The starting design was a nanobody directed at transcription initiation factor TFIID subunit 10 from Blastocystis hominis.

Target sequence: MQSSINPDEVRELLSNLKKITPTIPDEITKYLLQSVGCDITDESSIRLVSIAAQRYITELISKSVDYQKQRQLSESAKEKSGKSSEALLLQDLQNALHDM

Starting nanobody: EVQLVESGGGLVQPGGSLRLSCAASGRTSSIEVVGWFRQAPGKGRELVASITISSGNTYYPDSVEGRFTISRDNAKRMVYLQMNSLRAEDTAVYYCAALARVGEYDTELYWGQGTQVTVSS

Predicted starting complex, target first:
Amino acid sequence: MQSSINPDEVRELLSNLKKITPTIPDEITKYLLQSVGCDITDESSIRLVSIAAQRYITELISKSVDYQKQRQLSESAKEKSGKSSEALLLQDLQNALHDM
Amino acid sequence: EVQLVESGGGLVQPGGSLRLSCAASGRTSSIEVVGWFRQAPGKGRELVASITISSGNTYYPDSVEGRFTISRDNAKRMVYLQMNSLRAEDTAVYYCAALARVGEYDTELYWGQGTQVTVSS
């Protein structure tokens, strides 16, 4: 399946990206890119990476919390497997990463 | 502070289907996860489906192998369990359970009274 890419829509998107203030400052994103050998200086490209990173982290955390809540339900119902934990555990994060 | 009432149980032939309903009342906005458990005679309670209310994400153990589907209707404060391709080993009392926030760092598990499902020729 191949979608058509309209150059005018891409141009408009790139212009609009300059107006967005992401949670991850562009300076940090640029530093991280440089640390892995990527010397991008284009403002719109740096902004895209910042926004993609923010979305990835948000999704990961949300899925991890869902796994924690499902584990908490199962543990509370059993009561004989030890204490029910409200903490976010490494296994919740690992399960979330596996689903991404 | 949360009350749960199951309905929809009954007698069904192998290969048949049933839909269970769980009606929640009381402080339903505090419910974070709802699950369906079943208990066969002489056995412990077994989780068969769960759903996280805010996200809609679901979980099923292997024993139900895509035969069961949990869903929700938040506006009606209902959670459903669609059970298809029923087998004799699915015979059990089915319980709705809700994990609800009762304090900033505290949760409590609430149970319904259960509904009998019998799969028999």

The binder lay along a target helix. Its CDR2 residues Ser55 and Asn57 hydrogen-bonded to target Asp66, while its Val33, Phe37 and Leu99 covered target Leu73. Farther along, CDR3 Arg101 formed a salt bridge with target Glu86. Numbering is sequential along each chain, not by antibody convention. All structures and binding changes were computed, not measured. Each variant was built on the best design so far, called the reference.

Predicted affinity following N57R was higher. Binder Asn57 had hydrogen-bonded to target Asp66; the longer, positive arginine formed salt bridges with target Asp66 and Glu59 and lay against Lys63. Binder Glu32 also paired with target Lys69. Charge complementarity probably explained the gain, and this variant became the reference.

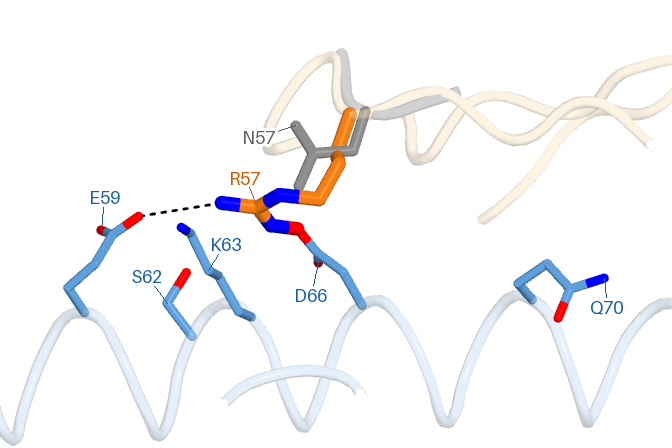
N57R near target Glu59, Lys63 and Asp66, with the old side chain gray, the new one orange and target residues blue. Here and below, any dashes link polar atoms that lie close in one sampled model; the text goes by what most predictions agree on, which may be fewer bonds.

Versus the reference, Y59W was predicted to bind about equally well. Either aromatic side chain rested on target Gln70, and new contacts from binder Leu47 and Arg57 brought no evident benefit. Tyr59 stayed.

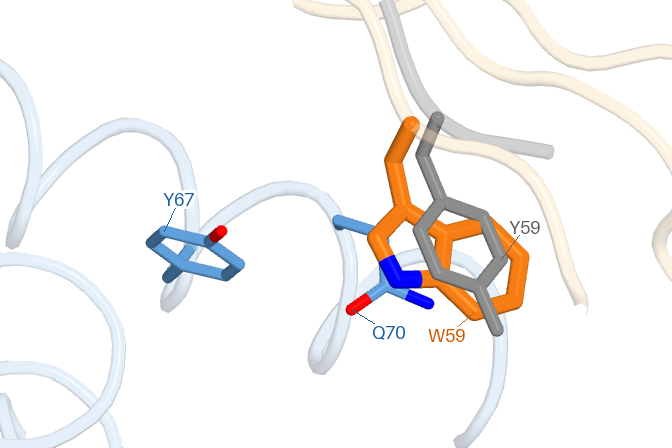
Y59W beside target Tyr67 and Gln70.

With V33Q/T52N/R101I/T107Q in place, the binder was expected to bind far more loosely. It could not be placed reliably, so the new contacts were unknown. The mutations removed a nonpolar contact with target Leu73 and the salt bridge to Glu86, and altered the partners of target Asp66 and Gln72. Any could have contributed, and none was kept.

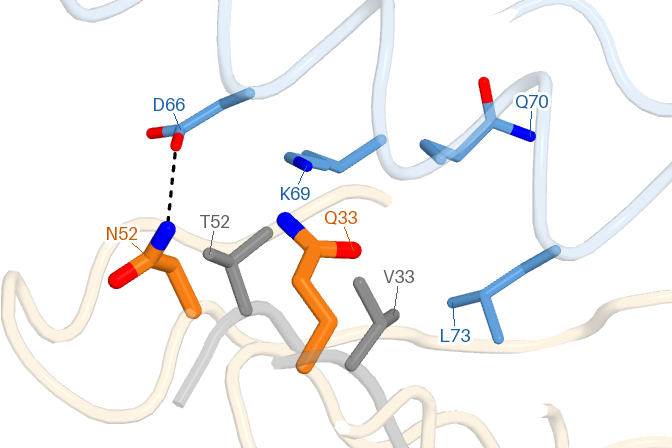
V33Q and T52N with target Asp66, Lys69, Gln70 and Leu73.

Next to the reference, V33E/L99Q/E108L/L109F bound far worse in the prediction and was discarded. Again no dependable arrangement emerged. Binder Val33 and Leu99 had both covered target Leu73, and making them polar may have been costly, though the other mutations confounded this reading.

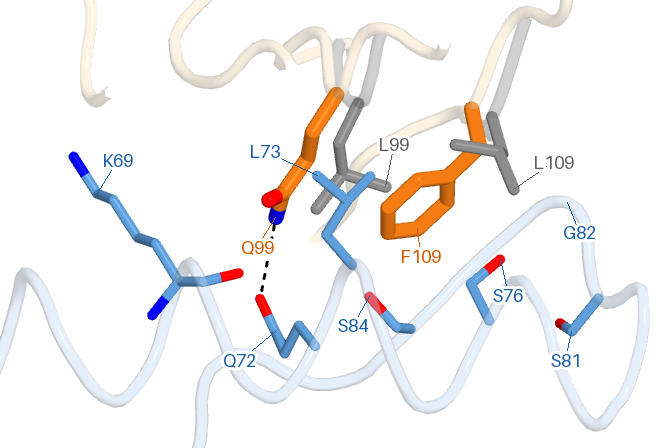
L109F and L99Q with target Gln72, Leu73 and Ser76.

Binding was evaluated for T52I/L99R, which helped in the prediction. Binder Ile52 kept threonine's contact with target Asp66 and also reached Lys69. Binder Arg99 gave up leucine's contact with target Leu73 but stayed against Gln72, hydrogen-bonded to Ser76 and formed a salt bridge with Glu79. Added nonpolar surface and a new charge pair were both plausible causes. This variant became the reference.

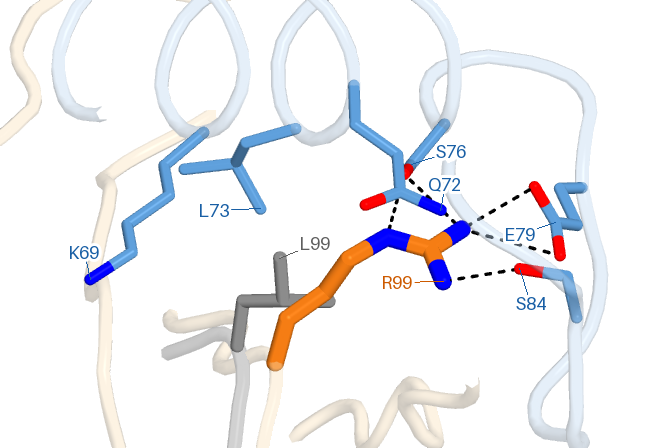
L99R with target Gln72, Ser76 and Glu79.

Modelled affinity following V33T/Y105F was essentially unchanged. Binder Thr33 kept valine's contact with target Lys69 but not Leu73. Binder residue 105 bonded to target Glu86 backbone to backbone, which presumably made the tyrosine hydroxyl dispensable. The reference stood.

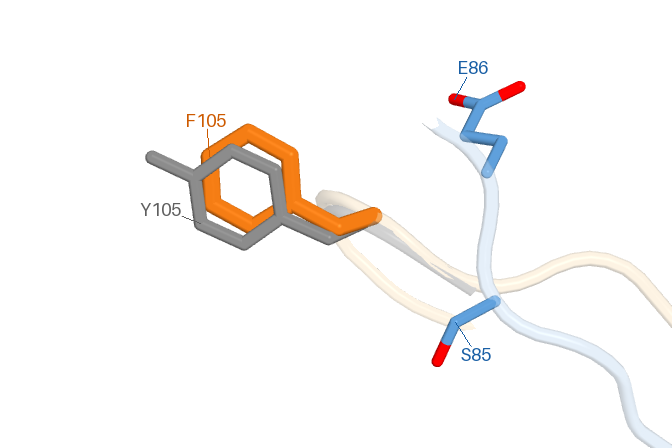
Y105F beside target Ser85 and Glu86.

Against the reference, R101N/L109H was predicted to bind worse. Binder Asn101, shorter and neutral, lost the salt bridge to target Glu86. Binder Leu109 had lain against target Ser76 and Glu79, with a backbone hydrogen bond to Gly82; histidine instead met Gln72, Leu73 and Ser76, and the binder shifted. Either loss could have loosened CDR3, and both mutations were dropped.

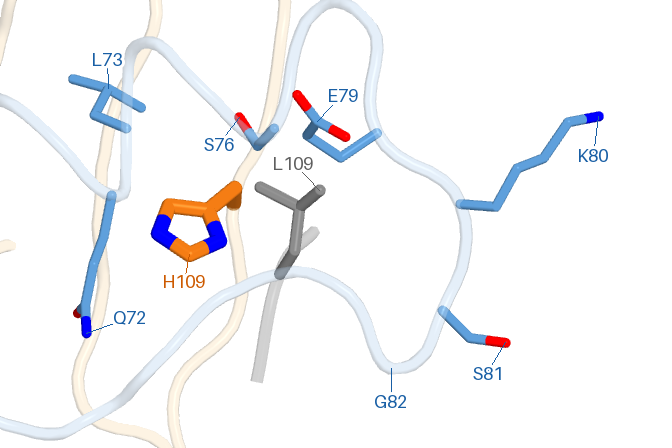
L109H with target Gln72, Leu73, Ser76, Glu79 and Gly82.

Carrying S54E/R99T/Y105R/L109E, the binder was expected to hold the target far more loosely. Binder Thr99 lost arginine's links to target Ser76 and Glu79, Arg105 only grazed target Glu86, and Glu109 retained just the contact with target Ser76. Binder position 54 made no lasting contact before or after. The broad loss of CDR3 interactions probably accounted for the decline, and the variant was rejected.

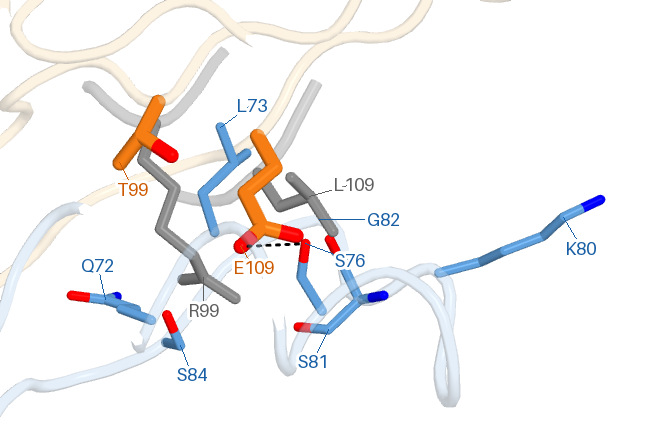
L109E and R99T with target Leu73, Ser76 and Gly82.

Compared with the reference, L109P/Y110W had weaker predicted binding and was set aside. Binder Pro109 still touched target Ser76 but lost the backbone bond to Gly82, consistent with proline's lack of an amide hydrogen. Binder Trp110 lost tyrosine's marginal contact with target Ser81, and the bridge from binder Arg99 to target Glu79 disappeared.

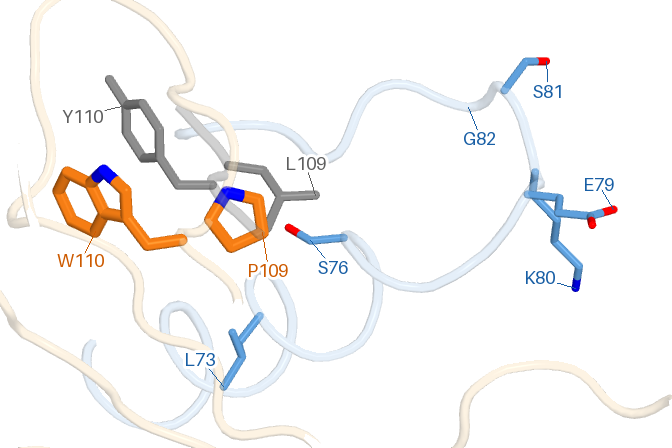
L109P and Y110W with target Ser76, Glu79, Ser81 and Gly82.

Y59W was evaluated again on the current reference and neither helped nor hurt predicted binding. Tryptophan took over tyrosine's contact with target Gln70, and binder Leu47 reached target Leu73. The larger ring again appeared merely tolerated, so Tyr59 remained.

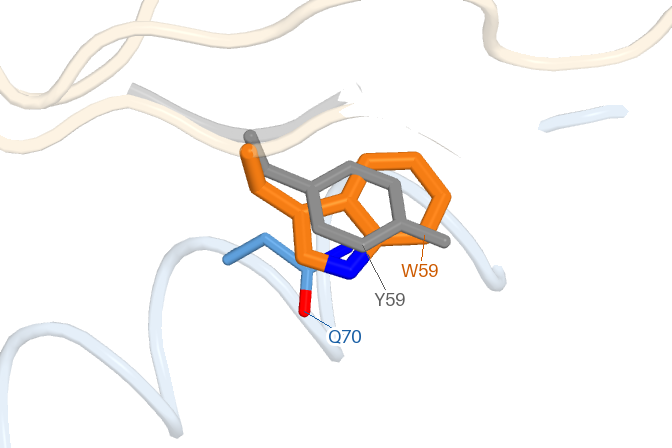
Y59W beside target Gln70.

Computed affinity following S55R/R57K was about the same. Binder Lys57 touched target Asp66 without arginine's salt bridge, while binder Arg55 replaced serine's hydrogen bond with a salt bridge to that aspartate. The charge pair had in effect moved along CDR2, which may explain the even outcome. Neither mutation was retained.

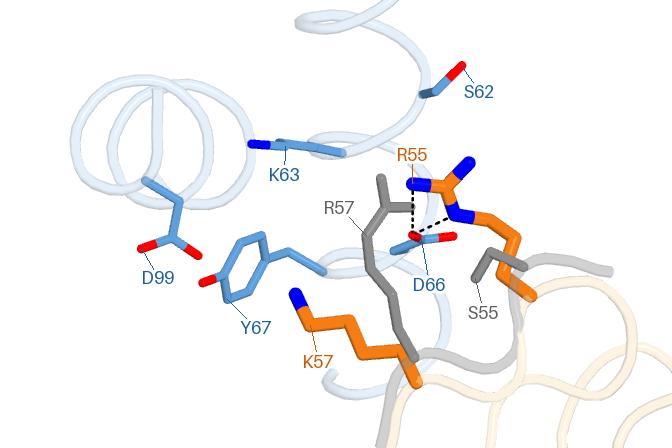
R57K and S55R with target Ser62, Lys63 and Asp66.

Relative to the reference, R57Y/Y59N/D106P/L109F was predicted to bind worse. Binder Tyr57 hydrogen-bonded to target Tyr67 but could not form the salt bridge to Asp66, and binder Asn59 scarcely reached target Gln70. Binder Pro106 lost aspartate's bridge to target Lys83. Binder Phe109 spread over target Leu73 and Ala77 without the backbone bond to Gly82, and binder Arg99 parted from target Glu79. The new contacts apparently did not offset these losses, and the reference stood.

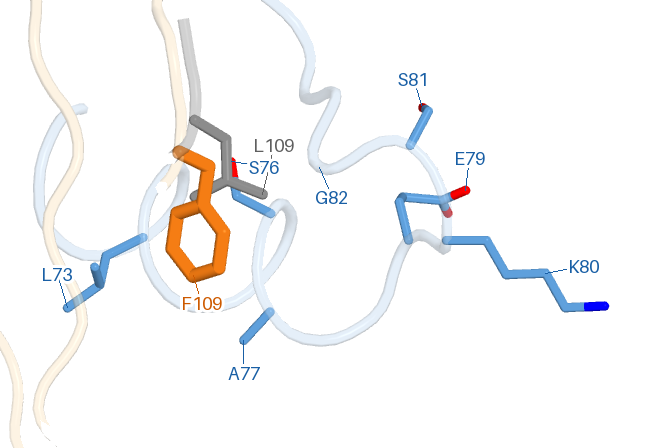
L109F with target Leu73, Ser76, Ala77 and Gly82.

With G35V/I52Y/Y105R/L109T introduced, the binder was expected to bind far more loosely. Its position on the target was unresolved. Added bulk at binder positions 35 and 52, near target Leu73 and Lys69 respectively, may have crowded the helix, while the other mutations altered residues that had backbone bonds to target Glu86 and Gly82. None was carried forward.

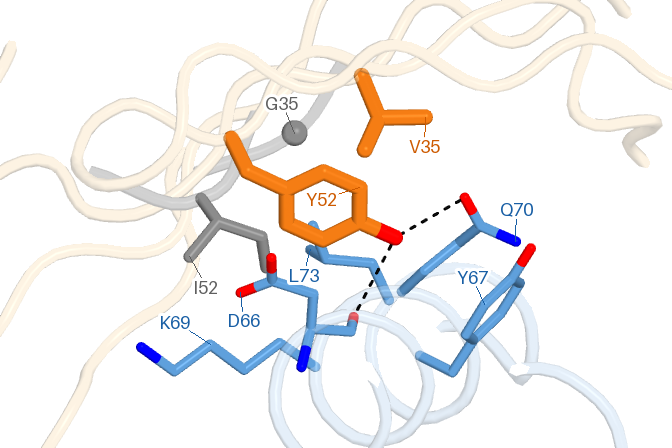
I52Y and G35V with target Asp66, Lys69 and Leu73.

Next to the reference, E108L/Y110G bound about equally well in the prediction. Binder Leu108 lay against target Gly82 and Lys83 as glutamate had, and binder position 110 still only brushed target Ser81. Neither the charge nor the ring seemed essential, but the reference was kept.

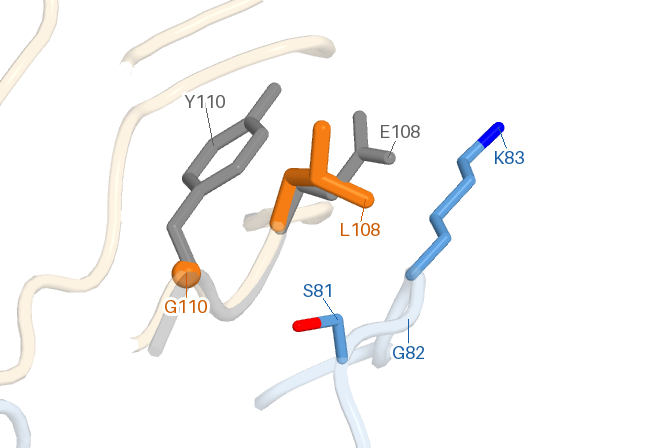
E108L and Y110G with target Ser81, Gly82 and Lys83.

Binding was evaluated for D106W, which greatly hurt predicted affinity. Binder Asp106 had formed a salt bridge with target Lys83; tryptophan instead lay against target Lys69, Gln72 and Glu86, and several framework contacts changed. This single mutation suggested that the lost charge, the added bulk or both disturbed the fit of CDR3. Asp106 stayed.

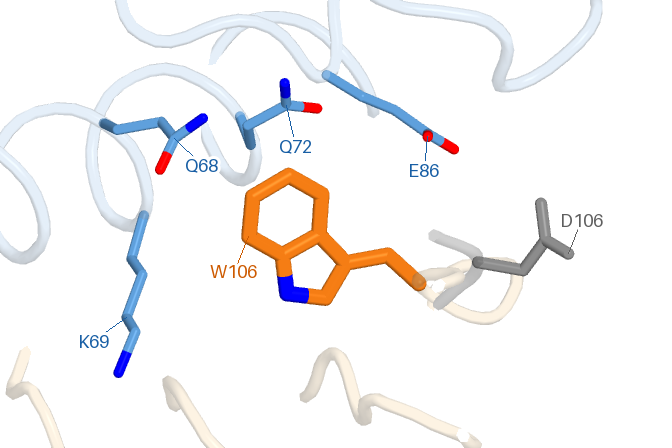
D106W with target Lys69, Gln72 and Glu86, the old binder overlaid on the new pose.

Predicted affinity following S50A/S55T/Y59W/A98S was higher. Binder Thr55 preserved serine's hydrogen bond to target Asp66 and added close contact with it. Binder Trp59 remained on target Gln70, Ala50 skimmed target Gln70 and Leu73 as serine had, and Ser98 newly grazed target Leu73. The binder's Leu47 and Trp111 gained contacts with target Leu73 and Ala77, respectively. Y59W alone had been neutral, so the gain probably involved the other mutations or their combination, but these modest changes did not identify a cause. All were kept.

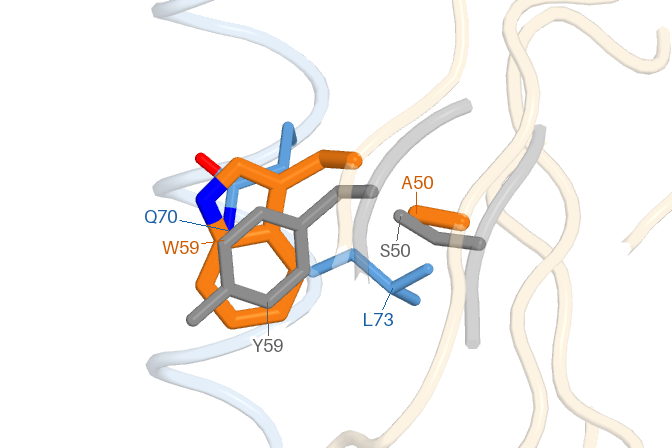
Y59W and S50A with target Gln70 and Leu73.

This last variant, S50A/T52I/S55T/N57R/Y59W/A98S/L99R relative to the start, was the best overall. Its predicted binding was far better than the starting design's, and its modelled interface was moderately confident.

Final nanobody: EVQLVESGGGLVQPGGSLRLSCAASGRTSSIEVVGWFRQAPGKGRELVAAIIISTGRTWYPDSVEGRFTISRDNAKRMVYLQMNSLRAEDTAVYYCASRARVGEYDTELYWGQGTQVTVSS

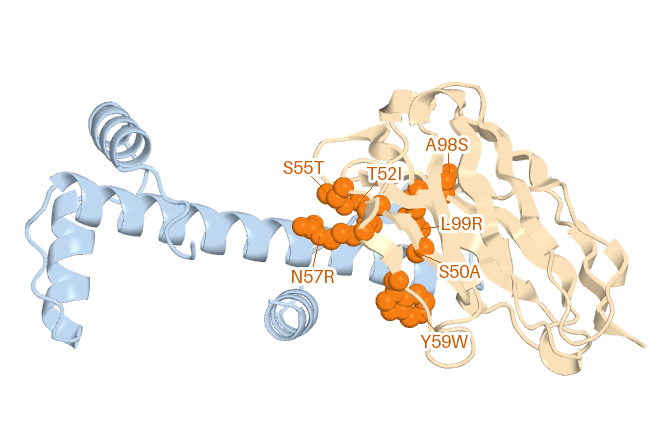
The final complex, with the target pale blue, the binder pale orange and side chains differing from the start as orange spheres.

The predictions favored positive binder side chains facing the target's acidic residues: Arg57 at Asp66, Arg99 at Glu79 and Arg101 at Glu86. Only the first was tested alone, and arginine at 55 appeared able to take over its role. Between these sites, they favored nonpolar cover of target Lys69, Leu73 and Ala77 by binder Val33, Phe37, Leu47, Ile52 and Trp111, with either tyrosine or tryptophan at 59 against target Gln70.

In CDR3, the predictions favored preserving the backbone bonds to target Gly82, Ser84 and Glu86, and keeping binder Leu109 and Asp106, although the latter's bridge to target Lys83 was not evident in the final model. Every variant replacing Leu109 fared worse, though always with other mutations present. Binder positions 108 and 110 appeared permissive. The changes to avoid were tryptophan at 106 and, less certainly, added bulk at 35, an aromatic ring at 52, glutamine or glutamate at 33, and removing a salt bridge without replacing it.